# Fitting a minibinder to a Pseudomonas carrier domain

The surface this binder covers is largely helical, with exposed hydrophobic side chains bordered by polar groups and short loops. It belongs to a carrier domain-containing protein from Pseudomonas, and the sequence used may represent one domain of that protein.

Target sequence: MSTSLISRAELTELLSRLFPDLPAPLDPEATLHAQGINSMGIIVLITHLQNEFGIVFDPANFANLHALTLASLQPLCADRRQARPTSTGA

Starting minibinder, 86 residues: SEELKRLMKKIEKAAKKVEEKEEPGVAKELLDFFKKLLKLFPEELRPPIQKAVLKTLKDAIKDEKKRKSFIAQIRRGRREYEKMMQ

Structure prediction before any mutation:
């Protein structure tokens, strides 16, 4: 549905690999923090997303890491070079 | 930038306080990996990341469960990162 570079299944698999002690699967509507992924864990997750999937993140979307959910993170996993707000082809 | 340097100094101090409650070498382990990861992000992302990690470190100083979880997440994250770089 989204233009995301990662599927929900791929994201879930990565989370299970990085955070095997957490209840699985995570609730996509609850924050990652509420489900036990601390700020460093979120950074590790973001790093793997960048390196495994070639994702370029918009810094504005991470002003509050504590608000991230699976549902909100998945659409952020797009190629930011093409998804910039001012771009219609620039 | 000056903010990045200021935040990193605070993170270094907090990591040393975490080490005081754990074992020798923990601060270096945490900082080396965090600095490596941070360099992979554009500078715009670095201050929010540093602020979030600093908050987690401050909580880890005070709360044993959060401290153990934080260290475990770093160690697993490092292991997975090293596999990815293989």
């Amino acid at each position: 549905m989204s233009t995301s570079l990662i599927s929900r299944a791929e994201l879930t698999e990565l989370l299970s690999r990085l955070f095997p002690d957490l209840p699985a699967p995570l609730d996509p509507e609850a924050t990652l923090h509420a489900q036990g992924i601390n700020s460093m864990g979120i950074i590790v997750l973001i790093t793997h997303l960048q390196n495994e999937f070639g994702i370029v993140f918009d810094p504005a979307n991470f002003a509050n890491l504590h608000a991230l959910t699976l549902a909100s993170l998945q659409p952020l996993c797009a190629d930011r070079r093409q998804a910039r707000p001012t771009s219609t082809g620039a | 930038s000056e903010e990045l340097k200021r935040l990193m100094k605070k993170i270094e101090k907090a990591a040393k306080k975490v080490e005081e409650k754990e074992e020798p070498g923990v601060a270096k382990e945490l900082l080396d990996f965090f600095k490596k990861l941070l360099k992979l992000f554009p500078e715009e992302l670095r201050p929010p990341i540093q602020k979030a990690v600093l908050k987690t470190l401050k909580d880890a100083i005070k709360d044993e469960k959060k401290r153990k979880s934080f260290i475990a997440q770093i160690r697993r994250g490092r292991r997975e990162y090293e596999k990815m770089m293989q």

All structures and binding effects described here are computed, and none is measured.

In the starting model, binder helix 2 lies over target Met40, Ile43 and Val44. Helix 3 runs from target Pro59 past Leu65 and His66 to Ser39, while helix 4 reaches from target Asn38 and Phe19 to His48. Each candidate is compared with the baseline, the best design up to that point.

## The Ser39 site and its hydrophobic neighbors

Thr56Asp, in binder helix 3, is predicted to bind far better than the starting design. Threonine rests against target Asn38 and hydrogen-bonds to the side chain and backbone of Ser39. Aspartate keeps the Ser39 bonds and adds hydrogen bonds to target His33 and His66, while binder Ala52 also comes against His66. A carboxylate probably suits this cluster of donors because both its oxygens can accept hydrogen bonds. The candidate becomes the baseline.

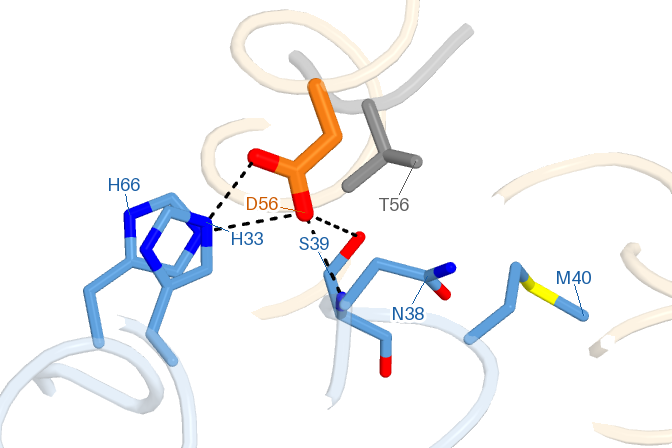
Thr56Asp, with the old side chain in gray, the new one in orange, and target His33, Asn38, Ser39, Met40 and His66 in blue. These views use one predicted model apiece and draw its polar contacts as dashes; the text follows the consensus of the predictions, so the two can differ.

Leu37Ile/Ile49Val, in helices 2 and 3, scores below the baseline. Both positions still touch target Ile43, and Ile37 also reaches Val44, so the contacts offer no clear explanation. Altered branching or the smaller valine may fit less snugly, but the pair cannot separate these effects. Neither substitution is kept.

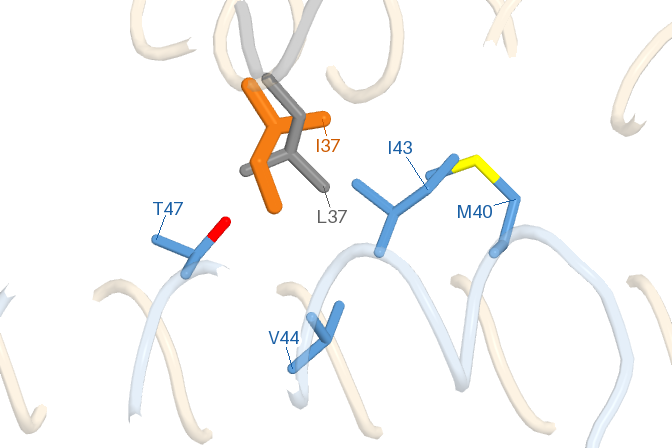
Leu37Ile beside target Met40, Ile43, Val44 and Thr47.

With Val53Met/Asp56Leu, both in helix 3, predicted binding is far weaker. In the baseline, Val53 lies against target Met40 and Asp56 bonds to His33, Ser39 and His66. The candidate cannot be placed reliably on the target and is dropped. Leucine's inability to form side-chain hydrogen bonds is a likely cause, although the longer methionine may contribute.

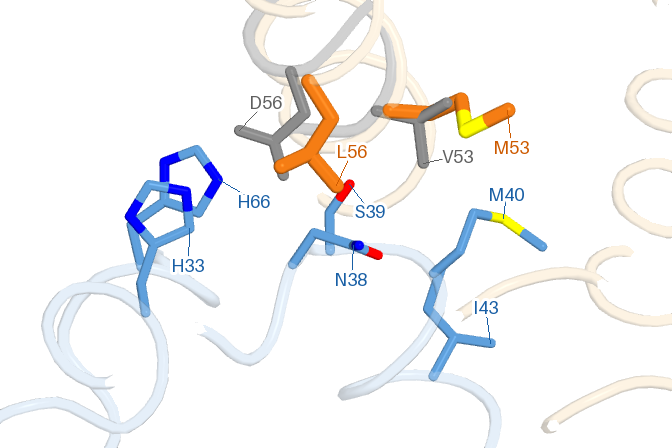
Val53Met/Asp56Leu laid onto the baseline pose, with target His33, Ser39, Met40, Ile43 and His66.

Asp56His, on its own, is strongly disfavored by the calculation. No dependable binding arrangement emerges, so its contacts are unknown. Histidine can form hydrogen bonds, but its bulky, usually neutral ring is presumably a poor stand-in for a compact carboxylate among target His33, Ser39 and His66. Asp56 stays.

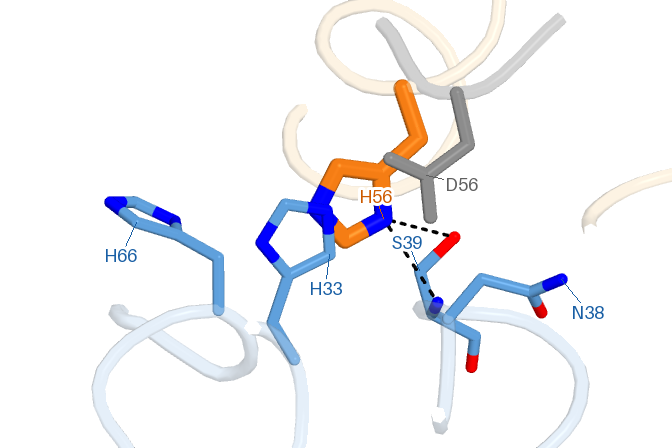
Asp56His with target His33, Asn38, Ser39 and His66.

## Along helices 3 and 4

Arg76Lys, in helix 4, scores about level with the baseline. Arginine hydrogen-bonds to the backbone of target Arg17 and leans on Pro20. Lysine loses the bond but touches Leu18 as well as Pro20. This edge seems to accept either long, positively charged side chain, and the baseline retains arginine.

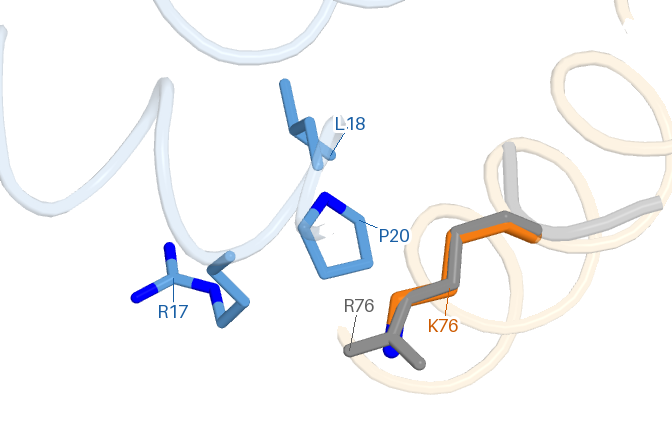
Arg76Lys near target Arg17, Leu18 and Pro20.

Tyr81Gly, farther along helix 4, is predicted to bind worse and is set aside. Tyrosine lies against target Thr47, whereas glycine only grazes His48. Removing the ring gives up packing, and the flexibility of glycine may also loosen the helix.

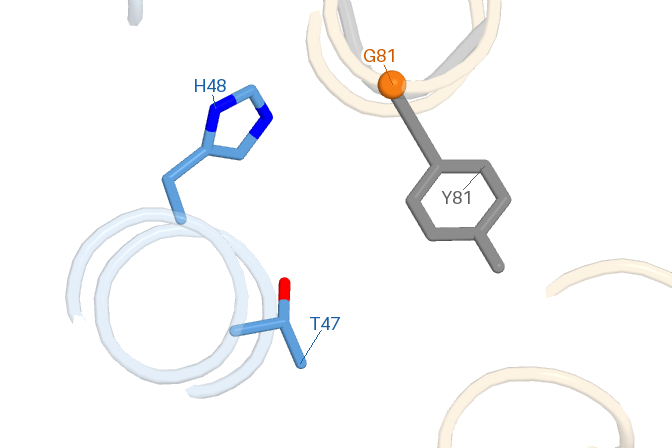
Tyr81Gly opposite target Thr47 and His48.

For Ala52Leu/Glu80Asp, in helices 3 and 4, the predicted effect is strongly negative. Leu52 keeps alanine's contacts with target Leu65 and His66 and adds Ser39. However, binder Asp56 loses its hydrogen bond to His66, binder Lys55 leaves that histidine, and binder Pro48 parts from target Ala63, suggesting that leucine wedges helix 3 away. The shorter Asp80 still touches target Leu18 but lacks glutamate's salt bridge to Arg17. Either substitution could account for the result, and neither is kept.

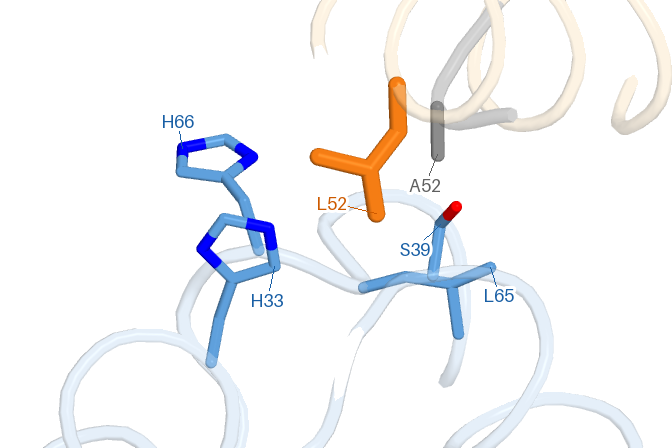
Ala52Leu among target His33, Ser39, Leu65 and His66.

Ile49Val/Asp56His, in helix 3, scores far below the baseline and is discarded. Ile49 normally meets target Ile43 while Asp56 holds the Ser39 site, but this candidate yields no trustworthy model of the complex. Asp56His behaves the same way alone, so it probably suffices to explain the loss. The effect of valine remains unresolved.

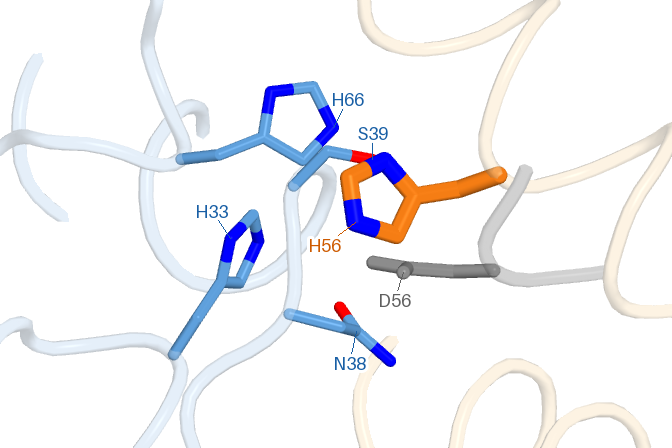
Asp56His from the paired substitution, with target His33, Asn38, Ser39 and His66.

Ile49Lys/Met84Gln, in helices 3 and 4, gives weaker predicted binding. Lys49 retains the contact with target Ile43 and adds Leu65, while binder Ala52 slips off target His66. Gln84 still touches target His48 and now hydrogen-bonds to it, but loses methionine's contact with Asn51. Placing a charge against hydrophobic residues is a plausible cost, though not an isolated one. The baseline stands.

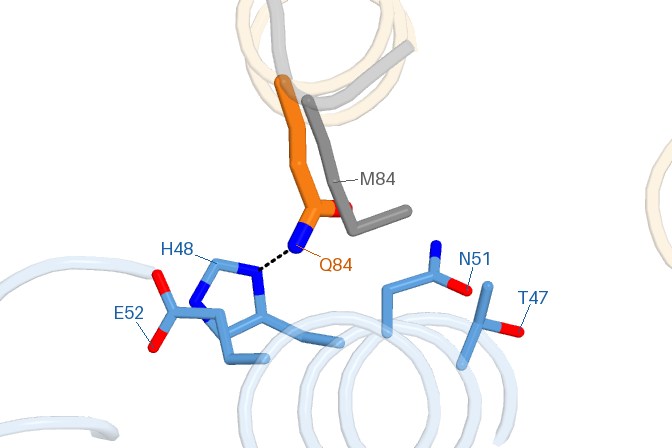
Met84Gln beside target Thr47, His48, Asn51 and Glu52.

## The Met40 helix and the loop before it

Phe33Val, in helix 2, leaves predicted binding about the same. Phenylalanine covers target Met40 and Val44, while valine scarcely reaches Met40. Elsewhere, binder Phe34 gains target Ile43, and binder Phe41 gains Thr47 and Gln50. Binder Ala52, Val53 and Gln73 lose target His66, Met40 and Phe19, respectively. The gains and losses may roughly cancel, and Phe33 is retained.

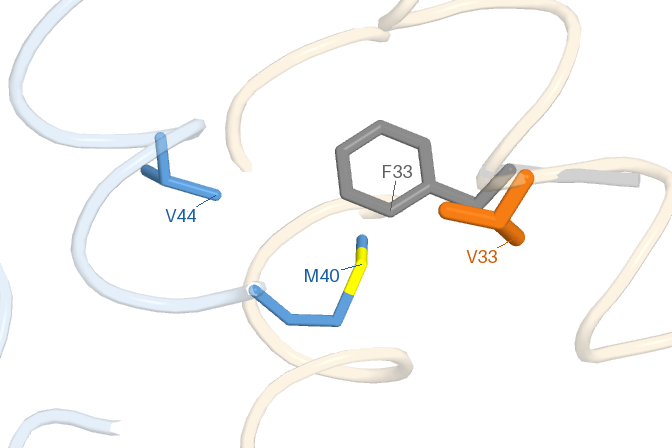
Phe33Val over target Met40 and Val44.

Gln73Val, in helix 4, is disfavored by the calculation. Both side chains touch target Phe19 and Asn38, but only glutamine hydrogen-bonds to the Asn38 side chain and to the backbone of Gly36 and Asn38. Since the packing partners are unchanged, the missing amide is the likely cause. Gln73 stays.

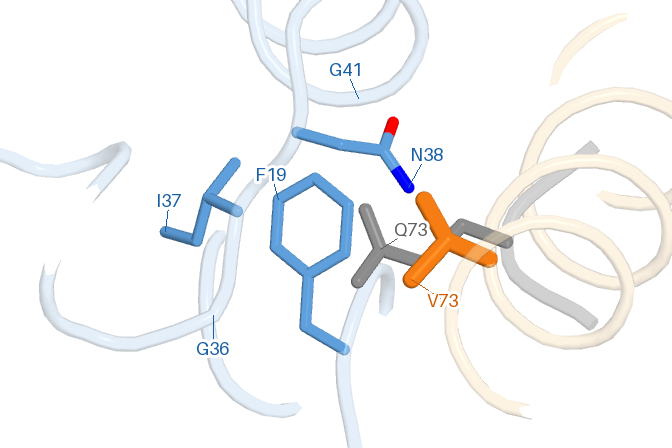
Gln73Val with target Phe19, Gly36, Ile37, Asn38 and Gly41.

Tyr81Pro scores below the baseline and is not adopted. Tyrosine's contact with target Thr47 disappears, and proline finds no lasting partner. Binder Phe41 also loses target Ile43 and Ile46, and binder Ile49 loses Ile43. Like glycine, proline removes the aromatic ring and suits a helix poorly, so both results could reflect lost packing, a disturbed helix 4, or the two together.

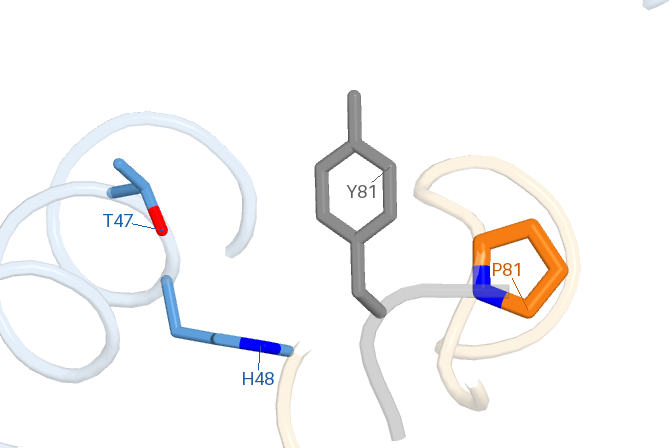
Tyr81Pro opposite target Thr47 and His48.

## Across the face from Pro59 to Asn38

Leu45Ala, early in helix 3, is predicted to bind better. In the baseline, leucine touches only target Pro59. Alanine touches both Pro59 and Phe62, and Phe41 in the nearby binder loop now reaches Phe62 too. The smaller side chain apparently lets the surfaces settle closer together. Ala45 joins Asp56 in the baseline.

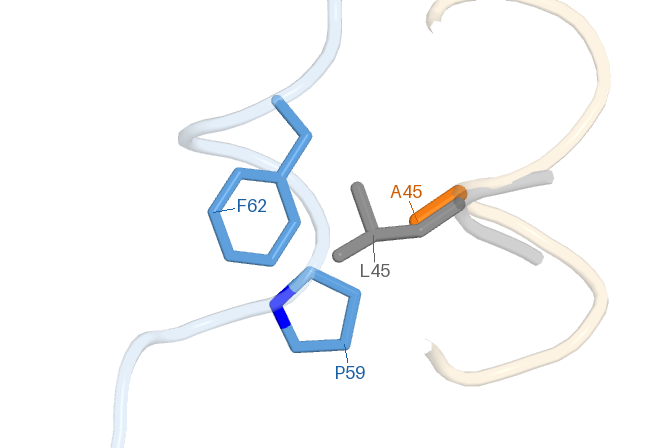
Leu45Ala next to target Pro59 and Phe62.

For Leu30Phe/Leu40Gly, both in helix 2, the predicted effect is positive. Leu30 has no consistent target contact, whereas Phe30 reaches target Met40. Binder position 40 remains marginal, brushing target Thr47 as leucine and Gln50 as glycine, and binder Leu37 gains a contact with Thr47. The ring may bury the methionine more fully, or glycine may make room for closer packing. Neither is tested alone, and both enter the baseline.

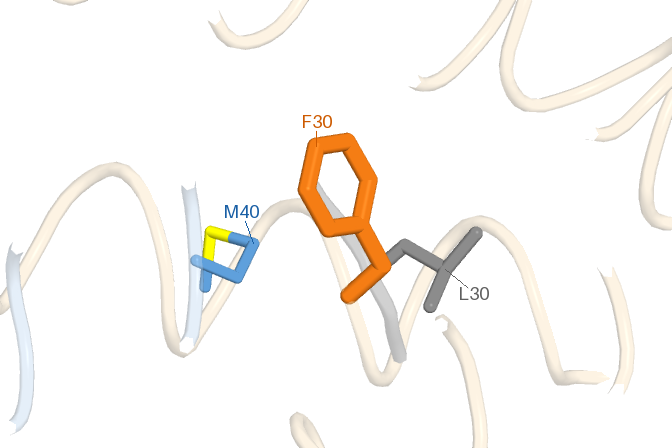
Leu30Phe beside target Met40.

With Ser69Tyr, in helix 4, predicted binding is weaker. Serine only skims target Gly36 and Asn38, while tyrosine presses on Gly36. Binder Val53 gains a contact with target Met40, but binder Gln73 loses its packing and side-chain hydrogen bond with Asn38, and binder Arg76 loses its bond to the Arg17 backbone. The large ring probably displaces these neighbors, and serine is kept.

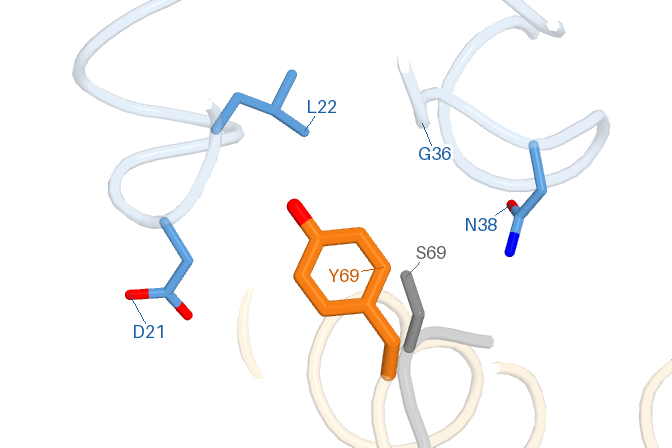
Ser69Tyr near target Asp21, Leu22, Gly36 and Asn38.

Phe70Asn, also in helix 4, is about neutral in the calculation. Phenylalanine touches target Asn38 and Met40, and asparagine keeps only Asn38. Binder Leu37 and Val53 come against Met40, and the backbone of binder Ala52 hydrogen-bonds to target Ser39, which may compensate. The baseline keeps Phe70.

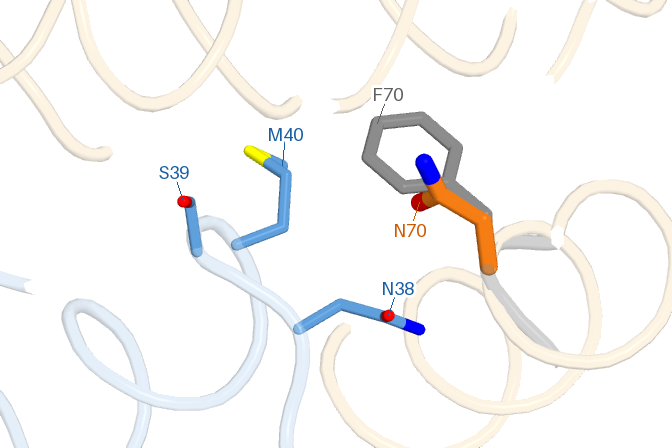
Phe70Asn with target Asn38, Ser39 and Met40.

## The interface as a whole

The best design of the series carries Leu30Phe/Leu40Gly/Leu45Ala/Thr56Asp. It is predicted to bind far better than the starting design, and its interface is modelled with confidence.

Final sequence: SEELKRLMKKIEKAAKKVEEKEEPGVAKEFLDFFKKLLKGFPEEARPPIQKAVLKDLKDAIKDEKKRKSFIAQIRRGRREYEKMMQ

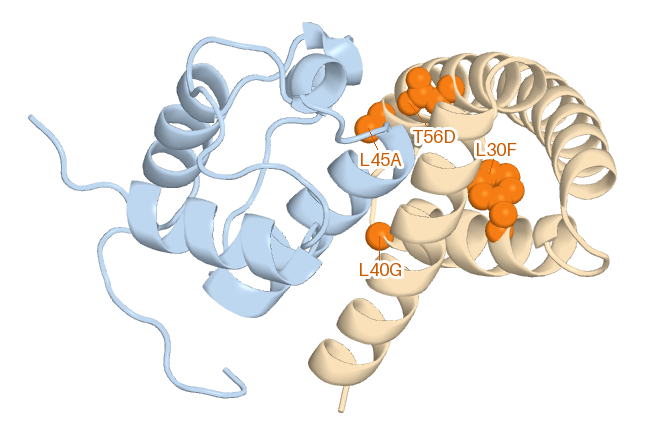
The final complex, with the target in pale blue, the binder in pale orange, and side chains that differ from the start as orange spheres.

Above all, the predictions favor a compact carboxylate at binder position 56, facing target His33, Ser39 and His66. They also favor glutamine at 73, whose amide bonds to the target loop at Gly36 and Asn38. Beside these polar sites, binder Phe30, Phe34, Leu37, Phe41 and Ile49 form a hydrophobic cover over target Met40 and Ile43, although the benefit of Phe30 is seen only together with binder Gly40. Alanine is preferred to leucine at 45, opposite target Pro59 and Phe62, and tyrosine to glycine or proline at 81, over target Thr47. Binder positions 33, 70 and 76 each tolerate the one alternative tried.

The predictions argue against histidine at 56, valine at 73 and a bulky ring at 69. Paired substitutions also suggest, with less certainty, avoiding leucine at 52 or 56, a charge at 49 and a shorter acid at 80. Overall, they favor side chains that fill the hydrophobic face while leaving the hydrogen bonds of binder Asp56 and Gln73 undisturbed.